# A nanobody against a Triticinae phosphotransfer protein

The surface this nanobody covers on the histidine-containing phosphotransfer protein from Triticinae is almost entirely helical, with hydrophobic and aromatic side chains lying among acidic ones.

Target sequence: MLQDEGNPDFVANVVMLFCEEGERIIGELAKELDQPCVDYGKVDTFVDQLWGSSLYVGAQRVKNTCIQFHECCQEKSKVGCLKTLDYLRNDFYDLCSMFIP

Starting nanobody: QVQLVETGGGLVQPGGSLKLSCAASGSISANNPGGWYRQAPGKQRELVATMLSLGSAVSEDSVKGRFTISRDNAKNTVYLQMNSLKPEDTAVYYCNAVGPIRVGADYWGQGTQVTVSS

A model of the two together, with the target as the first chain:
């Protein structure tokens, strides 16, 4: 976990980078899920990327939603992926609004 | 099996440089989020530098400008370039990486000793 005493600026910087990367990844997820034929392998790769970074920053809600997203990818459920993308956007917005105005 | 192997540690004089390597194998790729930690004798292990999934990197304030994390995806290796080394940088350096989501775990190397002394 990144949170340590004496380093609040370092934690904030890591979270800001996570938010910048996450915004790009969420955009790519939306793009892939809008395709006529969804490539669930590619979607799962983006989910993996966001999940891994969420573990590092300790973004528990994002982490848990990525796990759910991954399960939807394994099931090849477009409805499940789209619903989970909405949850992910909310989790992400809640976290990042505390650090990026 | 998944392994992280650190190399590049050693004894160096103050002001010197070292480049640590963390070679990943198995299901871990250099694209996975990870970082470098260090632990000096009698102290807690601390994160020194991290790289997130898309390559964004940040270093802890005490090493900012001196240490740079990078990766080479072709060699599946993450690096820590350490410049302007100081005696307080003396520690065992560990690499850490998050595995793929289907595995659900992170991994640690065995560590490499860095000693900065006259």
């Amino acid at each position: 976990m990144l949170q340590d005493e004496g380093n609040p600026d370092f934690v904030a910087n890591v979270v800001m980078l996570f938010c910048e990367e996450g915004e790009r990844i969420i955009g790519e997820l939306a793009k892939e899920l809008d395709q006529p034929c969804v490539d669930y392998g590619k979607v799962d790769t983006f989910v993996d990327q966001l999940w891994g970074s969420s573990l590092y920053v300790g973004a528990q809600r994002v982490k848990n939603t990525c796990i759910q997203f991954h399960e939807c990818c394994q099931e090849k459920s477009k409805v499940g992926c789209l619903k989970t993308l909405d949850y992910l956007r909310n989790d992400f917005y809640d976290l990042c609004s505390m650090f990026i105005p | 099996q998944v392994q992280l192997v650190e190399t590049g540690g050693g004894l160096v004089q103050p002001g010197g440089s070292l480049k640590l390597s963390c070679a990943a194998s198995g299901s871990i790729s250099a694209n996975n989020p990870g970082g470098w930690y260090r632990q000096a004798p009698g102290k807690q292990r601390e994160l020194v530098a991290t790289m997130l999934s898309l390559g964004s990197a940040v270093s802890e304030d005490s090493v900012k400008g001196r240490f740079t994390i990078s990766r080479d995806n072709a060699k599946n290796t993450v690096y820590l370039q350490m410049n302007s080394l100081k005696p307080e940088d003396t520690a065992v350096y560990y690499c850490n990486a998050v595995g793929p989501i289907r595995v659900g775990a992170d991994y640690w190397g065995q560590g490499t000793q860095v000693t900065v002394s006259s």

Residues are numbered sequentially along each chain, without an antibody numbering scheme. All structures here are models, and every effect on binding is calculated from them rather than measured. Each variant is compared with the working design, the best one so far.

## 1. G55→S

The backbone of CDR2 residue G55 hydrogen-bonds to target E21. Is there room for G55→S?

Predicted affinity decreases sharply. Serine makes no steady contact, and nanobody S53 loses its bonds to target E21 and Q49. The loop probably needs a backbone shape that glycine adopts most easily.

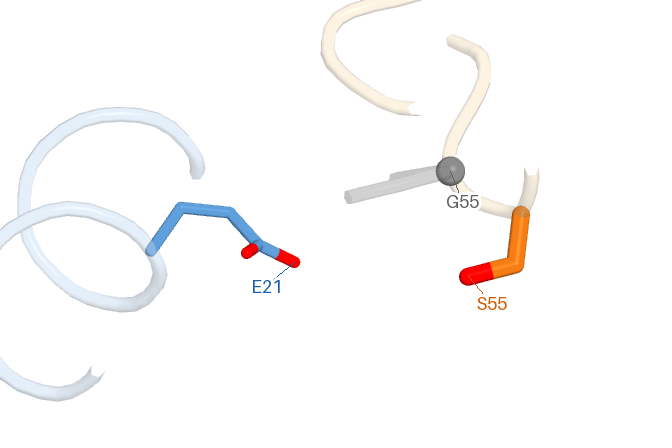
G55→S beside target E21, with the old side chain gray, the new one orange and target residues blue. The close-ups each come from a single predicted structure, whose polar contacts are dashed; a bond that most other predictions lack is treated as absent in the text.

## 2. D106→E

D106, in CDR3, has no steady contact with the target. Can D106→E matter?

The variant ranks higher and becomes the working design. Glutamate packs against target M1, though nanobody I101 loses target C66. The extra methylene may provide reach while preserving the charge.

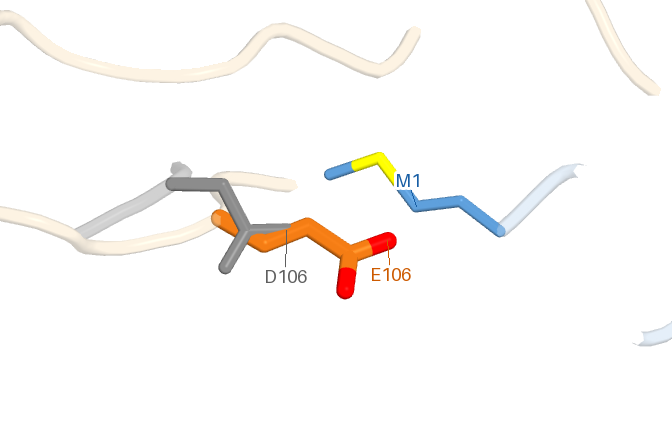
D106→E with target M1.

## 3. L54→S

In CDR2, L54 lies against target E21, I25 and Q49, and its backbone bonds to E21. What follows from L54→S?

The change is computed to be strongly unfavorable, and no reliable binding pose emerges. Serine is presumably too small and polar to replace leucine's packing.

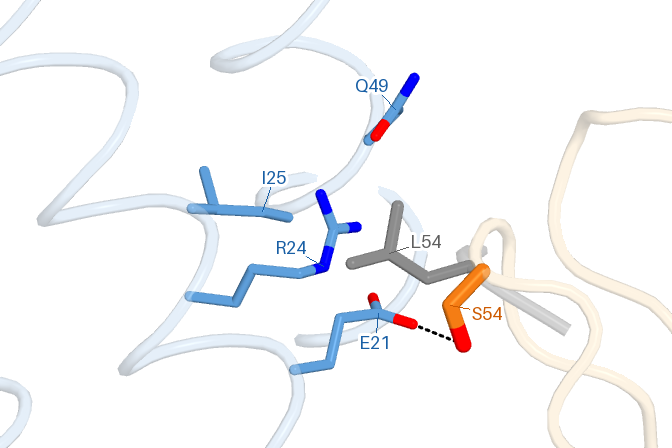
L54→S with target E21, R24, I25 and Q49.

## 4. V98→A

CDR3 residue V98 touches target W51, L55 and Y56. How does the smaller side chain of V98→A fare?

Predicted affinity increases, and the change is kept. Alanine rests on target G52, while nanobody I101 trades target I67 for C66. A lone methyl group may sit more comfortably against the helix where glycine leaves its backbone exposed.

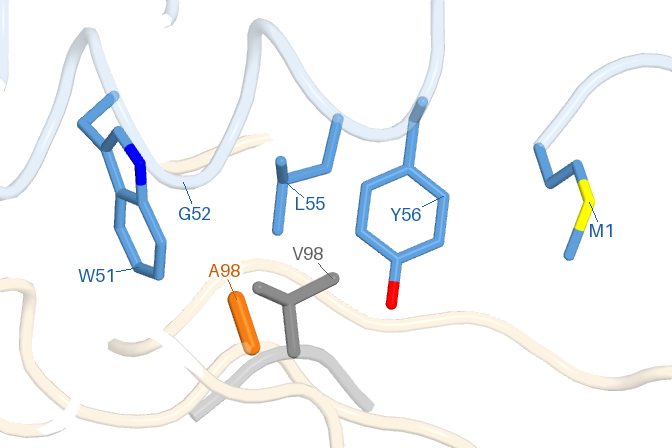
V98→A with target M1, W51, G52, L55 and Y56.

## 5. E106→V

In the current model, nanobody E106 only grazes target L55. Would the hydrophobic swap E106→V suit this spot?

The variant ranks far lower. Valine also just brushes L55, but over in CDR2, G55 and S56 lose their bonds to target E21. Local contacts do not explain that distant effect.

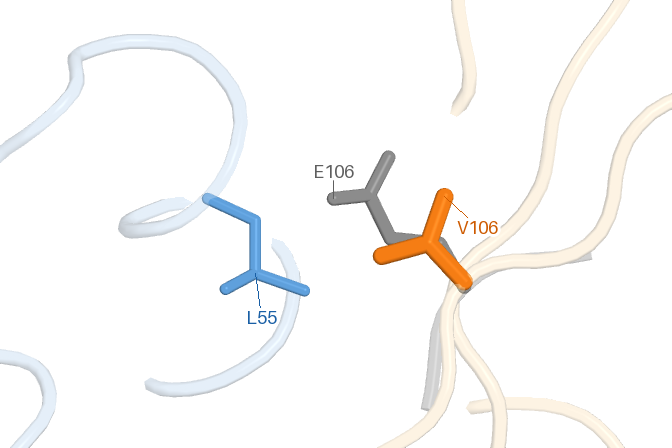
E106→V with target L55.

## 6. A98→T

Nanobody A98 sits on target G52. What does A98→T, adding a branch and a hydroxyl, do?

It is expected to reduce affinity greatly. Threonine touches target L55 instead of G52. Both threonine and valine branch close to the backbone and rank below alanine, suggesting that space here is tight.

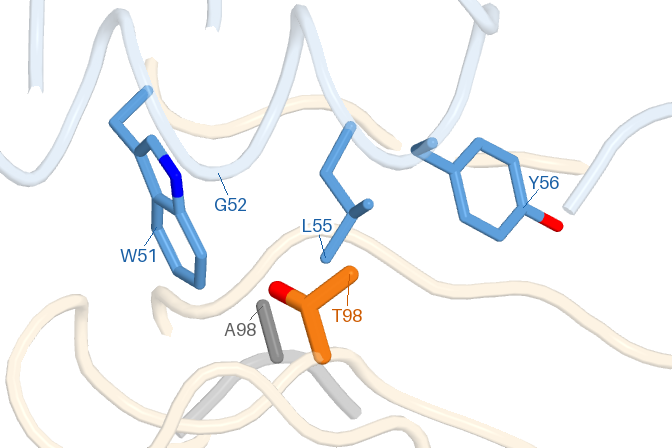
A98→T with target W51, G52, L55 and Y56.

## 7. P100→F

P100, in CDR3, makes glancing contact with target D48 and W51. What happens with the aromatic ring of P100→F?

The change is predicted to be highly deleterious, even though phenylalanine packs against D48. Proline's rigidity may shape the loop, and an acidic residue is a modest partner for a nonpolar ring.

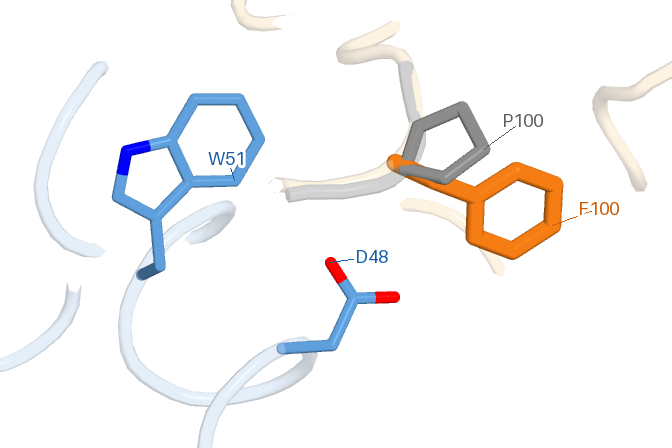
P100→F with target D48 and W51.

## 8. L52→I

CDR2 residue L52 nestles among target L17, F18, E21, S53 and Y56. Does the isomer introduced by L52→I behave alike?

Predicted affinity decreases steeply. Isoleucine gains a backbone bond to target S53 but packs only against L17, and nanobody S53 loses its bonds to target E21 and Q49. Leucine's shape seems to matter as well as its hydrophobicity.

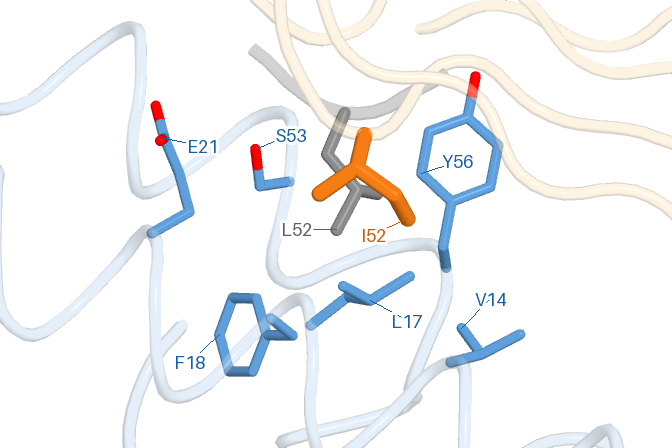
L52→I with target V14, L17, F18, E21, S53 and Y56.

## 9. G99→I

G99, in CDR3, hardly meets target D48 and W51. What comes of adding bulk with G99→I?

This variant ranks much lower. A backbone bond to target W51 appears, but framework residues E46 and E60 now lie near the like-charged target D4. A side chain here may distort the loop and shift the nanobody.

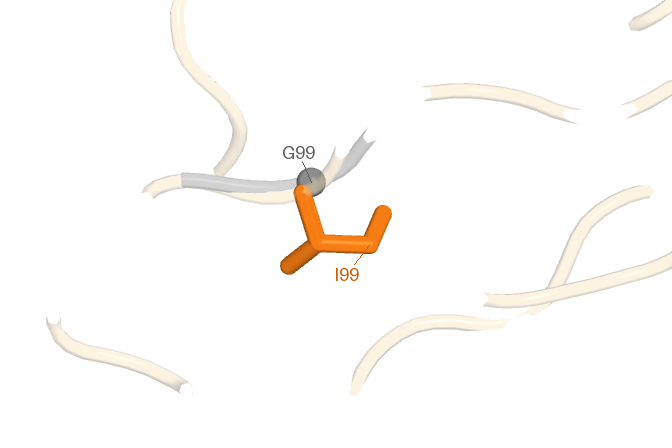
G99→I, with no target residue close enough to be drawn.

## 10. S53→N

Nanobody S53 packs against target Q49 and hydrogen-bonds to its backbone, as well as to target E21 and S53. Can another polar residue serve, as in S53→N?

The computed effect is strongly unfavorable. Asparagine keeps most of these contacts, but nanobody L54 leaves target I25, and G55 and S56 each lose a bond to target E21. The larger amide probably displaces the rest of the loop.

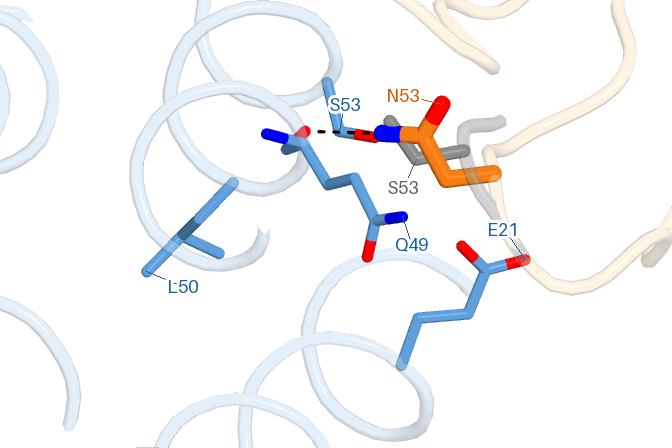
S53→N with target E21, Q49, L50 and S53.

## 11. V58→A

V58, in CDR2, covers target F10, V14 and L17. What is the effect of trimming it with V58→A?

The change is predicted to be beneficial and joins the working design. Alanine retains only F10, while nanobody A98 gains a backbone bond to target Y56. Less bulk may let the nanobody settle better overall.

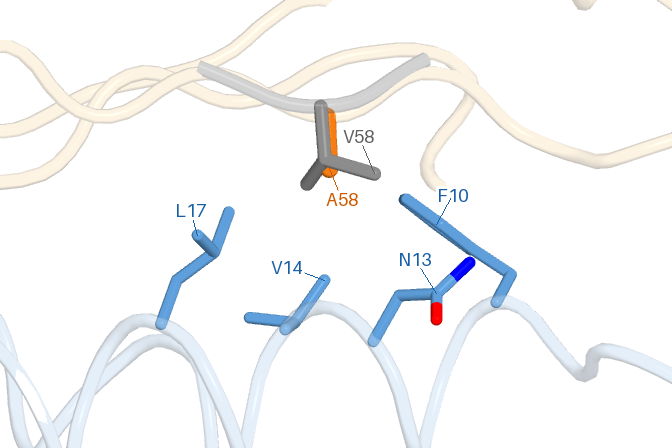
V58→A with target F10, N13, V14 and L17.

## 12. S56→K

CDR2 residue S56 touches target L17 and E21, bonding to E21 through both backbone and side chain. How does S56→K fare beside this acid?

It is expected to reduce affinity. Lysine keeps L17 and forms a salt bridge with target E20, but gives up E21. An exposed ion pair apparently cannot replace those short-range hydrogen bonds.

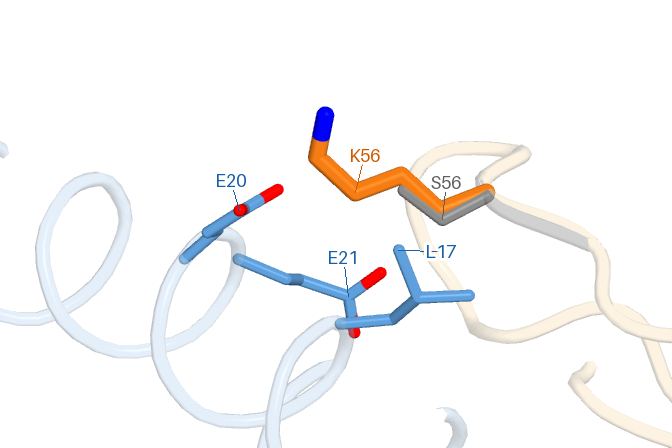
S56→K with target L17, E20 and E21.

## 13. L52→K

Nanobody L52 currently rests on target L17, F18 and S53. With target E21 nearby, what does L52→K bring?

The variant ranks far lower, with no dependable pose. Burying a charge in this largely nonpolar site is probably costly, and lysine, like isoleucine, lacks leucine's shape.

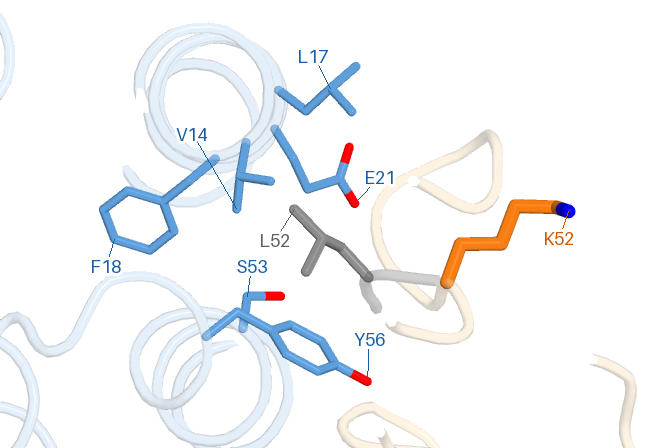
L52→K with target V14, L17, F18, E21, S53 and Y56.

## 14. G99→D

Nanobody G99 still only skims target D48 and W51. Does the shorter, charged side chain of G99→D fit?

Predicted affinity decreases. Aspartate barely reaches either residue, and although some contacts appear elsewhere, nanobody A98 and I101 lose their backbone bonds to target Y56 and D48, respectively. As with isoleucine, losing glycine's freedom may reshape CDR3.

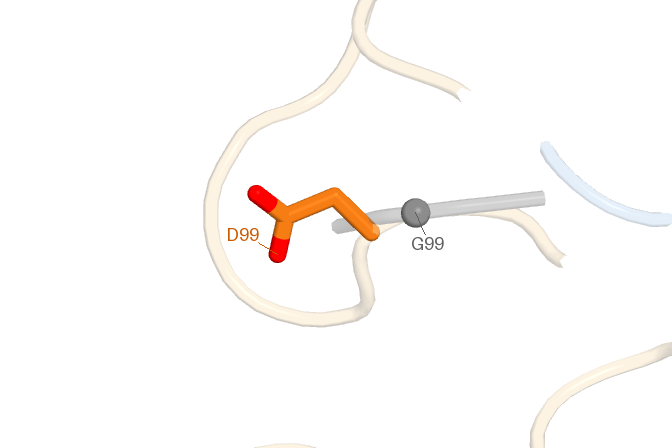
G99→D, with no target residue near enough to be drawn.

## 15. A57→T

A57, in CDR2, lightly brushes target L17. What difference does A57→T make?

The change is predicted to be neutral, and the working design keeps alanine. Threonine's contact with L17 is just as faint, so this side chain probably contributes little.

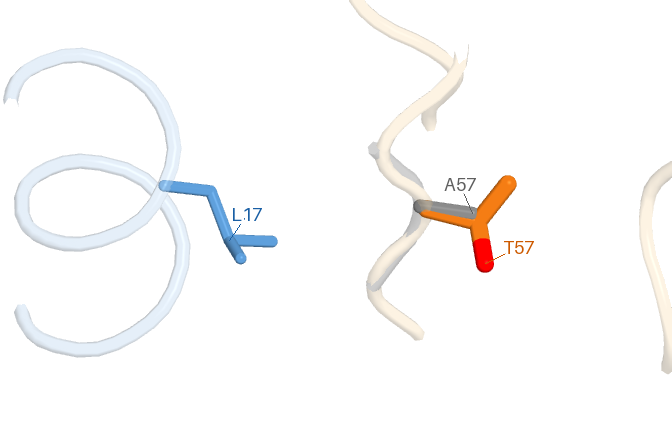
A57→T with target L17.

## 16. L54→N

Nanobody L54 now packs against target E21, R24 and I25, with a backbone bond to E21. Can L54→N, similar in size but polar, fill the role?

The variant is expected to reduce affinity severely. Asparagine touches only E21, and nanobody positions 54 to 56 all lose their bonds to it. Together with the serine result, this suggests that nonpolar packing holds the loop in place.

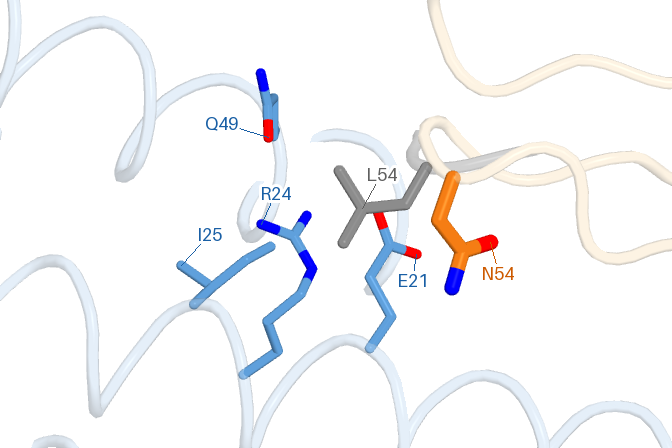
L54→N with target E21, R24, I25 and Q49.

## What this target wants

The best design carries V58→A + V98→A + D106→E. It ranks far higher than the start, and its interface is predicted with confidence.

Final nanobody: QVQLVETGGGLVQPGGSLKLSCAASGSISANNPGGWYRQAPGKQRELVATMLSLGSAASEDSVKGRFTISRDNAKNTVYLQMNSLKPEDTAVYYCNAAGPIRVGAEYWGQGTQVTVSS

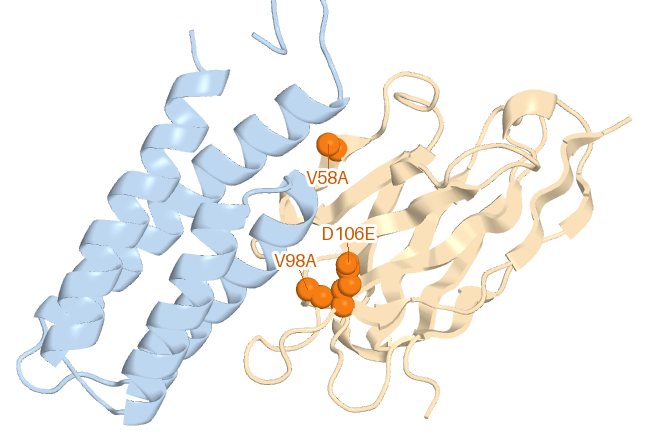
The final complex, with the target pale blue, the nanobody pale orange and the side chains that differ from the start as orange spheres.

The predictions favor an intact CDR2 from positions 52 to 56. That means leucine at 52 against target L17 and F18, leucine at 54 against target R24 and I25, small serines at 53 and 56, and glycine at 55. This arrangement sustains the hydrogen bonds around target E21, which weaken or vanish in many lower-ranking variants.

In CDR3, they favor glycine at 99, proline at 100 and glutamate at 106. Nanobody I101 spans target D48, W51, C66 and H70, and nanobody N96 bonds to target Y56, though neither position was varied.

Alanine is preferred to valine at nanobody positions 58 and 98, opposite target F10 and G52, respectively, while 57 tolerates alanine or threonine. The models argue against branching at 98, polar replacements for the two leucines, added bulk in the loop turns, and any new contact that costs the bonds to target E21.